A nanobody against the mini-circle protein of Streptomyces

The target is the mini-circle protein from Streptomyces, and the sequence here may be only one domain of it: MPSGWSPLELLKHLAYVERRWLRWGFLGEEMDERTAWGDDDPESGRWQVREDESPAQIRDLFARECAHSRRIVAAAGLQDRAADTGRFPPPAEPPTLSWILFHVLQEYARHAGHLDVVRELTDGRVGE
The starting binder is a nanobody, its residues numbered straight along the chain: QVQLVESGGGSVQAGGSLRLSCAASGSISSIKSMAWFRQAPGKGREGVAVINSGKAYSDAVKGRFTISQDNAKNTLYLQMNSLKPEDTAMYYCAASSSNLRPALLFHESVLKYWGQGTQVTVSS

Predicted structure:
């Protein structure tokens, strides 16, 4: 069970999901691991909001990553293969944009359910 | 390692023409796409024209500028006709190992290799 069930932790995570799949993945933007993952831990599946990060900063981050994704998708075709300069290097064949977008959709759908569970637990407890 | 060197910049009166060149050297067999970008004073760097198997142009230059390349000489060109004062900028040659659709090459982050730039000044 991920420790990052708060709505703000989820929003930050989704910003990095957008970045990893579209900028680093499809577009092949070169970036180091810290930039691509932020505070997400791929081994444990945990997400974090740092104490020096405000809700406004995280909303702005999410909005910017989504804007990048929209610009990329608007200029591409669903059958286009991702560049091989980022997340999907040789020798494997890079995925199509449609495959990438399906996985991004799966991330949102799964985490929408996680948010419903967290809200249900929060509504039933005092001192959250 | 890829090196890009621009040339052909200069000053010209409005309505004039210039031809920019970009010589590519080093590990150039990995280059699949090339582009011209420009940066006017106080503004961000913007795409001008891109080329791989196809070509694309920004709306600001469409019909006036022509991108081309000479593979035998590993040289990229930008023919700039009907120049306007708003074309005044530092012009950069850029290259990528990505073979994305031309429209996606306007994303600056796709371009891995950059030249130092050549100044174009258009006086009224």
């Amino acid at each position: 069970m991920p420790s990052g069930w708060s709505p703000l932790e989820l929003l930050k995570h989704l910003a990095y999901v957008e970045r990893r799949w579209l900028r680093w993945g499809f577009l092949g933007e070169e970036m180091d691991e810290r930039t691509a993952w932020g505070d997400d831990d791929p081994e444990s599946g945990r997400w974090q909001v740092r104490e020096d990060e405000s809700p406004a900063q995280i909303r702005d981050l999410f909005a910017r990553e989504c804007a990048h994704s929209r610009r990329i998708v608007a200029a591409a075709g669903l059958q286009d293969r991702a560049a091989d300069t980022g997340r999907f290097p040789p020798p494997a064949e890079p995925p199509t944009l449609s495959w990438i977008l399906f996985h991004v959709l799966q991330e949102y759908a799964r985490h929408a359910g996680h948010l419903d569970v967290v809200r249900e637990l929060t509504d039933g407890r005092v001192g959250e | 390692q890829v090196q890009l060197v621009e040339s052909g910049g200069g000053s010209v009166q409005a309505g004039g023409s210039l031809r920019l060149s970009c010589a590519a050297s080093g590990s150039i067999s990995s280059i699949k796409s090339m582009a011209w970008f420009r940066q006017a004073p106080g503004k961000g760097r913007e795409g001008v024209a891109v080329i791989n198997s196809g070509k694309a142009y920004s709306d600001a230059v469409k019909g006036r500028f022509t991108i081309s390349q000479d593979n035998a000489k590993n040289t990229l060109y930008l023919q700039m006709n009907s120049l306007k004062p708003e074309d005044t900028a530092m012009y950069y040659c850029a290259a990528s190992s990505s073979n994305l659709r031309p429209a996606l090459l306007f994303h600056e982050s796709v371009l891995k290799y950059w030249g130092q730039g050549t100044q174009v000044t258009v006086s009224s």
Every structure and every verdict on binding below comes from computation, not from an experiment.

The first variant is R101G/L104I/S109K/S98G, built on the starting design, which serves as the template. All four positions sit in CDR3, the nanobody's long third loop. R101 lies against the target's A76 and forms a salt bridge with D80. L104 nestles among F26, L27, I72, A75 and A76, S109 hydrogen-bonds to E29, and S98 only grazes A83 and T85. So here's the deal with this variant: it is predicted to bind the target far worse, and the template stays. The model settles on no reliable pose, so there are no new contacts to read. One likely factor is that glycine at 101 has no charge to offer D80, though four edits moved together.

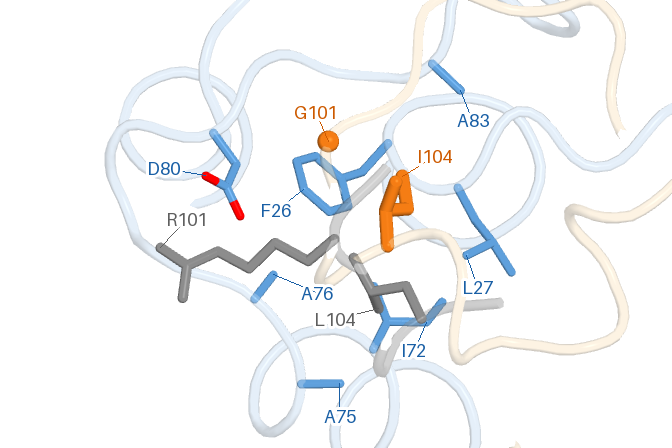
L104I and R101G beside target residues F26, L27, I72, A75, A76, D80 and A83, with the old side chains in gray, the new ones in orange and the target in blue. The close-ups each come from a single predicted structure, whose polar contacts are dashed; the text follows the consensus of the predictions, so the two can differ.

Next comes R101F/A103S/S109R/K112D, on the same template. A103 makes slight contact with A75, and K112, at the far end of CDR3, forms a salt bridge with E30. R101 and S109 hold D80 and E29 as before. Introduce these edits and what you get is a large predicted decline in binding, so the template is kept. Again the pose is too uncertain to interpret. K112D probably hurts, since it sets an acid where a base had faced the acidic E30, but its share can't be separated out.

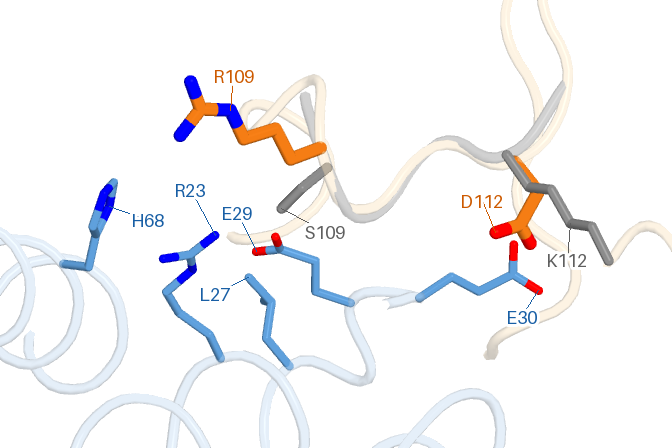
S109R and K112D, laid onto the earlier design's pose, near target residues R23, L27, E29, E30 and H68.

L100V/R101Y/S109Y also starts from the original design. L100 covers L27 and A83 on the target, R101 pairs with D80, and S109 bonds to E29. In this variant, predicted recognition of the target is much poorer, and the template doesn't change. No dependable contacts emerge. Tyrosine is neutral, so the loss of the positive charge facing D80 is a plausible contributor, alongside the two other edits.

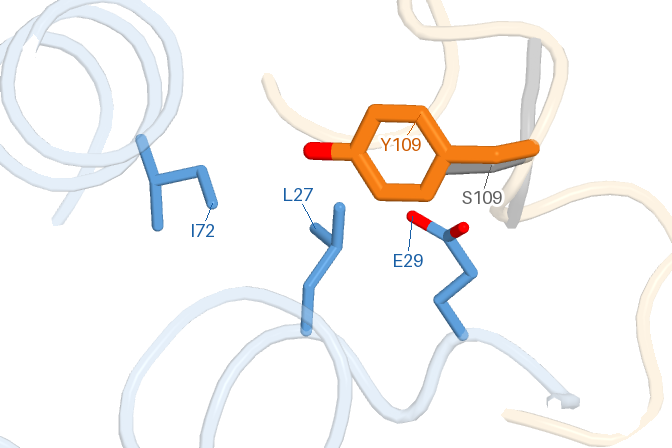
S109Y, laid onto the earlier design's pose, with target residues L27, E29 and I72.

The variant S97G/L100A/V110S/K112F touches both ends of CDR3. In the template, S97 brushes T85, L100 lies over L27 and A83, V110 also sits on L27, and K112 pairs with E30. The variant is annotated as affinity-lowering, a plain predicted loss, and the template remains. The model can't place the new side chains with confidence. Serine at 110 puts a polar group against the greasy L27, which may be part of the cost.

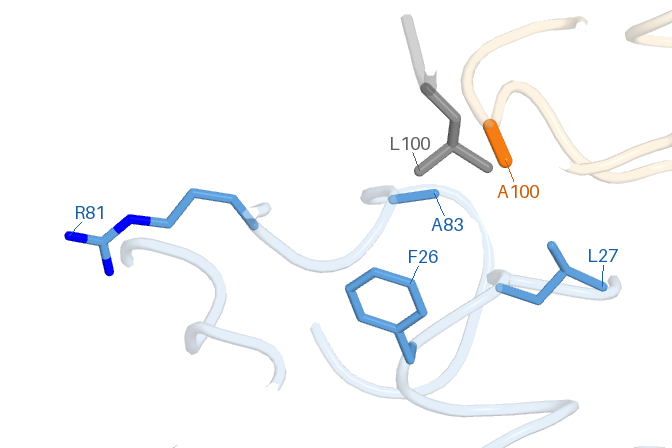
L100A near target residues F26, L27, R81 and A83.

L100H is a single edit, so whatever happens belongs to it. L100 is the leucine resting on L27 and A83. If L100H goes ahead, the template is predicted to be the better binder of the target by a wide margin, and so it stays. Without a trustworthy pose, the contacts don't say why histidine fails here.

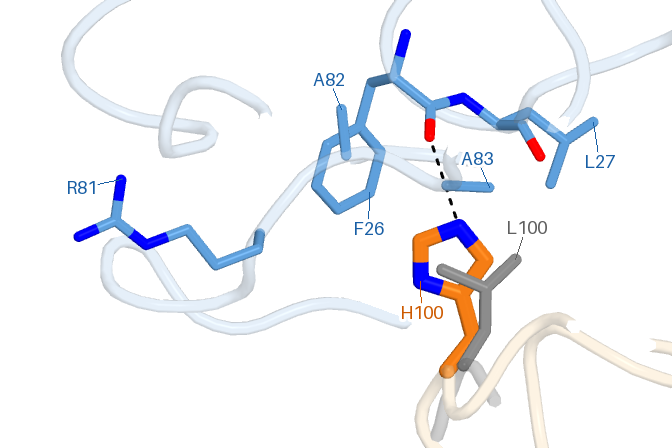
L100H near target residues F26, L27, R81, A82 and A83.

S98Y/R101Y/H107I/K112N brings in H107, a CDR3 residue that lies across L27, R71 and I72. S98 grazes A83 and T85, while R101 and K112 carry the salt bridges to D80 and E30. The deal with this variant is that it's predicted to bind far worse, leaving the template in place. Its pose is unresolved. Two positive charges that faced target acids are now neutral, which probably matters, though the other edits may also contribute.

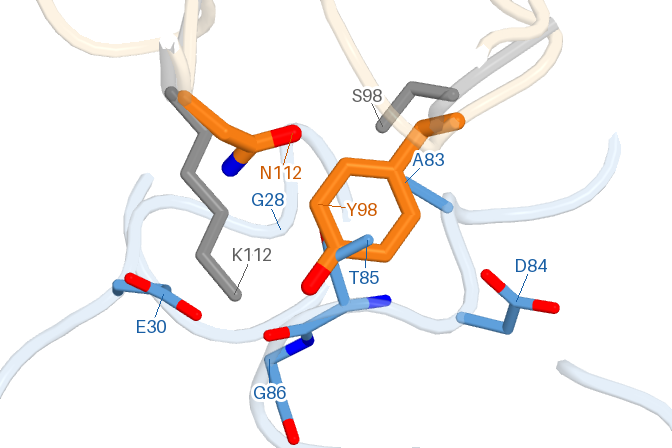
S98Y and K112N, laid onto the earlier design's pose, with target residues G28, E30, A83, D84, T85 and G86.

P102L changes one CDR3 residue that has no steady contact with the target. Introduce it and what you get is a sharp predicted decline in binding; the template is retained. No clear pose is available, and because the proline wasn't touching the target, the contacts leave this result unexplained.

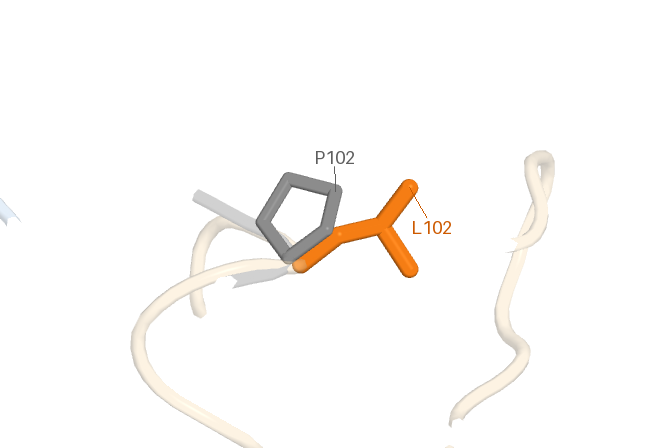
P102L, with no target residue close enough to be drawn.

L100H/H107L/S109G returns to histidine at 100, this time with two companions. The template has L100 on L27 and A83, H107 on L27, R71 and I72, and S109 bonded to E29. In this variant, predicted recognition of the target is better, and it becomes the new template. H100 now hydrogen-bonds to the backbone of F26 and L27 and rests on F26, L27 and A83. L107 keeps all three of the old histidine's neighbors, and G109 merely skims E29 and E30. A nonpolar leucine probably suits L27 and I72 better than histidine does. Since L100H alone did badly, the benefit depends on at least one of its partners.

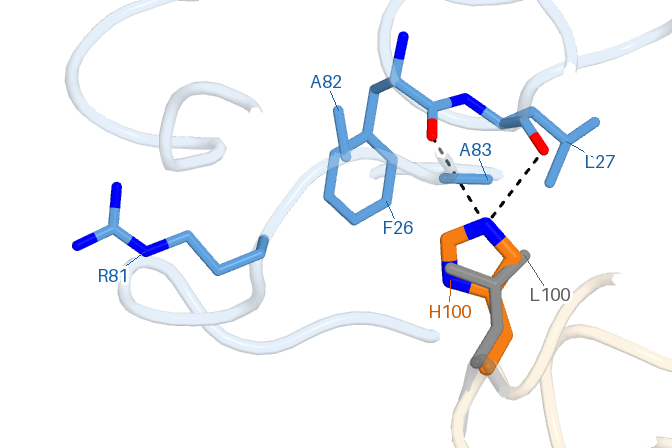
L100H near target residues F26, L27, R81, A82 and A83.

From this new template comes S98G/A103I/G109M/K112S. S98 now hydrogen-bonds to T85, A103 lightly meets A75, G109 skims E29 and E30, and K112 still pairs with E30. The variant is annotated as strongly affinity-lowering, again a prediction, so the template holds. The pose is unreliable. Serine can't replace lysine's charge opposite E30, a likely but unisolated part of the loss.

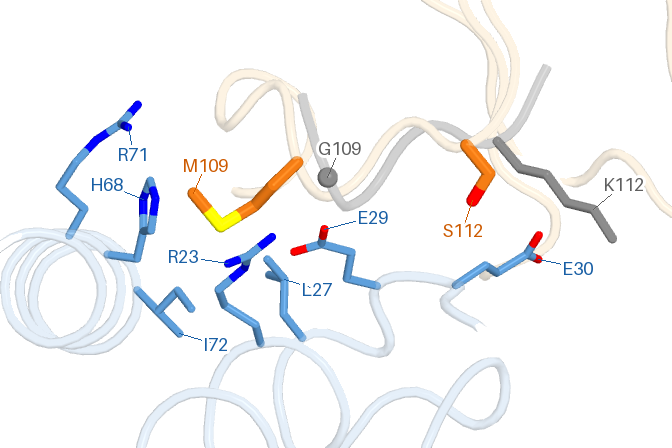
G109M and K112S near target residues R23, L27, E29, E30, H68, R71 and I72.

A103P/L104R/L107I works on the middle of CDR3. A103 is near A75, L104 sits against F26, I72, A75 and A76, and L107 covers L27, R71 and I72. If these edits go ahead, the template is predicted to remain much the better binder, and it is kept. No firm contacts can be given. Arginine at 104 would bring a charge into a largely nonpolar patch, which is the likeliest problem.

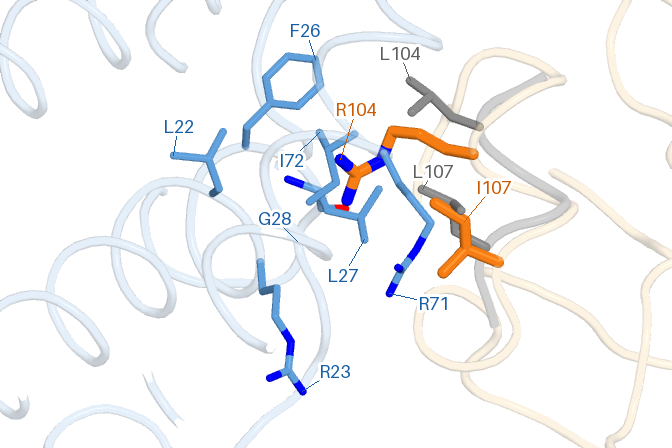
L104R and L107I, laid onto the earlier design's pose, near target residues L22, R23, F26, L27, G28, R71 and I72.

S97F/S98G/L104P/L107I covers both ends of that stretch. S97 brushes T85, S98 bonds to it, and L104 and L107 fill the greasy surface around I72. The deal here is far worse predicted binding, with no change of template. The new arrangement is too uncertain to describe. Proline is smaller than leucine and probably fills less of the space at 104.

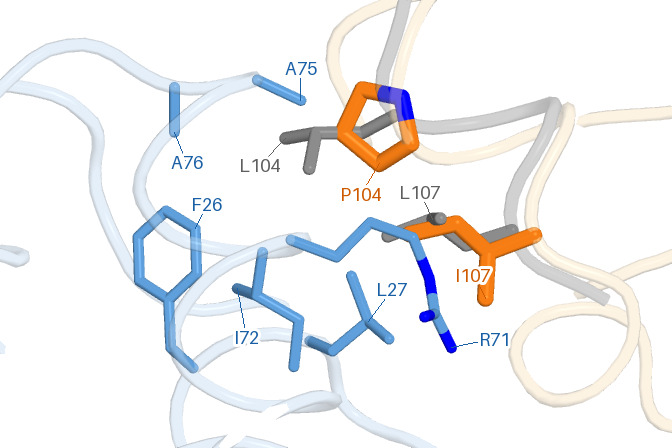
L104P and L107I near target residues F26, L27, R71, I72, A75 and A76.

S33G/S53D/S97V/P102L reaches beyond CDR3: S33 is in CDR1 and S53 in CDR2. Neither has a steady target contact, nor does P102, while S97 just brushes T85. Introduce the four and what you get is a predicted improvement in binding, so this variant becomes the template. Yet the listed contacts stay the same: V97 still only brushes T85, and the other three still touch nothing steadily. The contacts don't explain the gain, and no single edit can claim it.

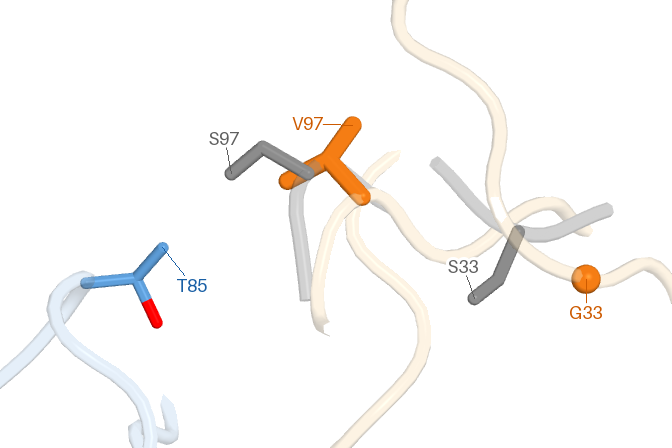
S97V and S33G, with target residue T85.

V110A trims one side chain near the end of CDR3, where V110 rests on L27. In this variant, predicted recognition of the target is better, and the edit is carried forward. A110 still rests on L27. Elsewhere S98 gains a hydrogen bond to T85, while H100 lets go of F26 and A83. Alanine is smaller but still nonpolar, which may be why L27 tolerates it.

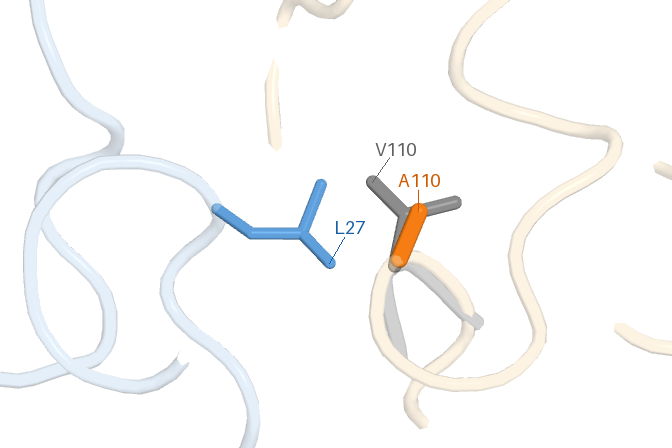
V110A beside target residue L27.

A103N/L107I/G109R follows. A103 now sits firmly on A75, L107 covers L27, R71 and I72, and G109 grazes L27, G28 and E29. The variant is annotated as affinity-lowering, a plain predicted loss, and the template stays. N103 makes only slight contact with A75, and I107 loses L27. R109 forms a salt bridge with E29 but also crowds the target's R23, and that meeting of like charges may offset the gain.

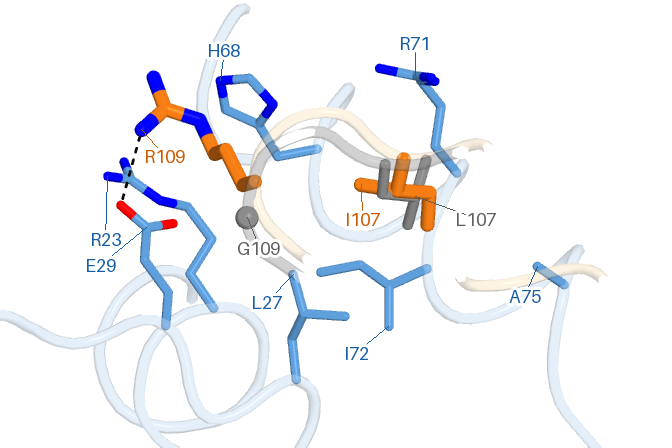
G109R and L107I near target residues R23, L27, E29, H68, R71, I72 and A75.

A103Q/L104W/L107V edits the same central stretch. A103 rests on A75, L104 on I72, A75 and A76, and L107 on L27, R71 and I72. If these edits go ahead, the template is predicted to be much the better binder, and it is not replaced. Q103 hardly meets A75. W104 shifts to F26, A76 and D80, and V107 keeps only L27. H100 also loses L27, and R101 loses A76. The shorter valine probably can't span what leucine did.

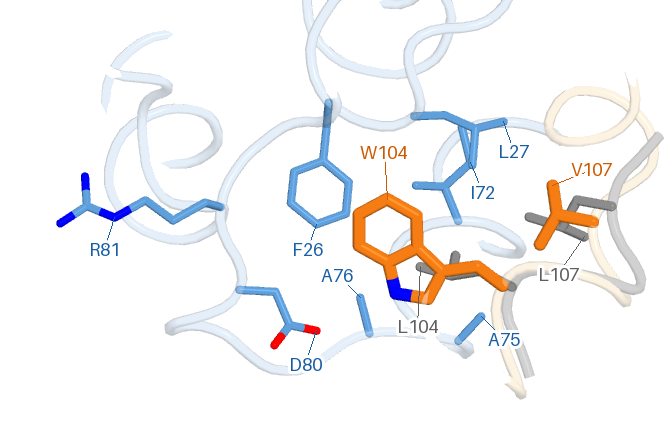
L104W and L107V near target residues F26, L27, I72, A75, A76, D80 and R81.

The best design overall is therefore the V110A variant, which carries S33G, S53D, S97V, L100H, P102L, H107L, S109G and V110A relative to the start. It is predicted to bind far better than the starting design: QVQLVESGGGSVQAGGSLRLSCAASGSISSIKGMAWFRQAPGKGREGVAVINDGKAYSDAVKGRFTISQDNAKNTLYLQMNSLKPEDTAMYYCAASVSNHRLALLFLEGALKYWGQGTQVTVSS

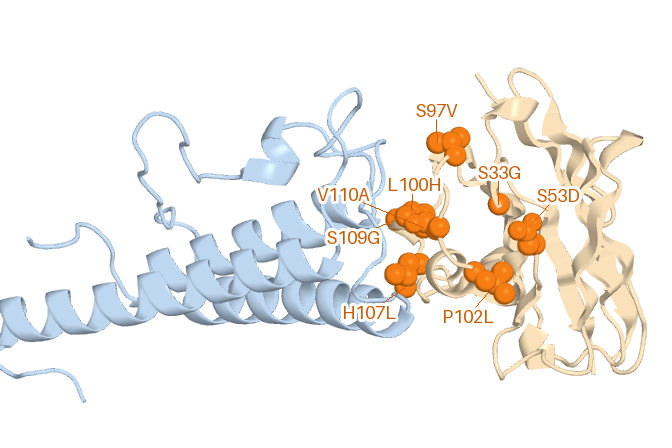
The whole final complex, with the target in pale blue, the binder in pale orange and the side chains that differ from the start as orange spheres.

What the predictions favor is a CDR3 with a nonpolar center and a few well-placed polar contacts. Keep leucine at 104 against I72, A75 and A76; isoleucine, arginine, proline and tryptophan all appear in much weaker variants. Leucine also looks best at 107, over L27, R71 and I72, whereas isoleucine and valine appear only in losing ones. Position 103 wants small, nonpolar alanine on A75, and 110 takes alanine on L27, with serine a doubtful choice.

For charge, keep arginine at 101 for D80. Lysine at 112 is also worth keeping: it pairs with E30 in the earlier models, and every replacement comes in a weaker variant, though that pairing isn't among the final design's main contacts. Serine at 98 can bond to T85, and glycine or tyrosine there fares poorly in company. At 109, stay small: glycine sits in the best design, while lysine, arginine, tyrosine and methionine all come with losses. Most of these edits were made in groups, so each lesson is a lean rather than proof.

Histidine at 100 and leucine at 102 need the most care. Each is predicted to hurt badly alone in the starting design, yet each belongs to a later improvement. Judge them with their neighbors, not one at a time.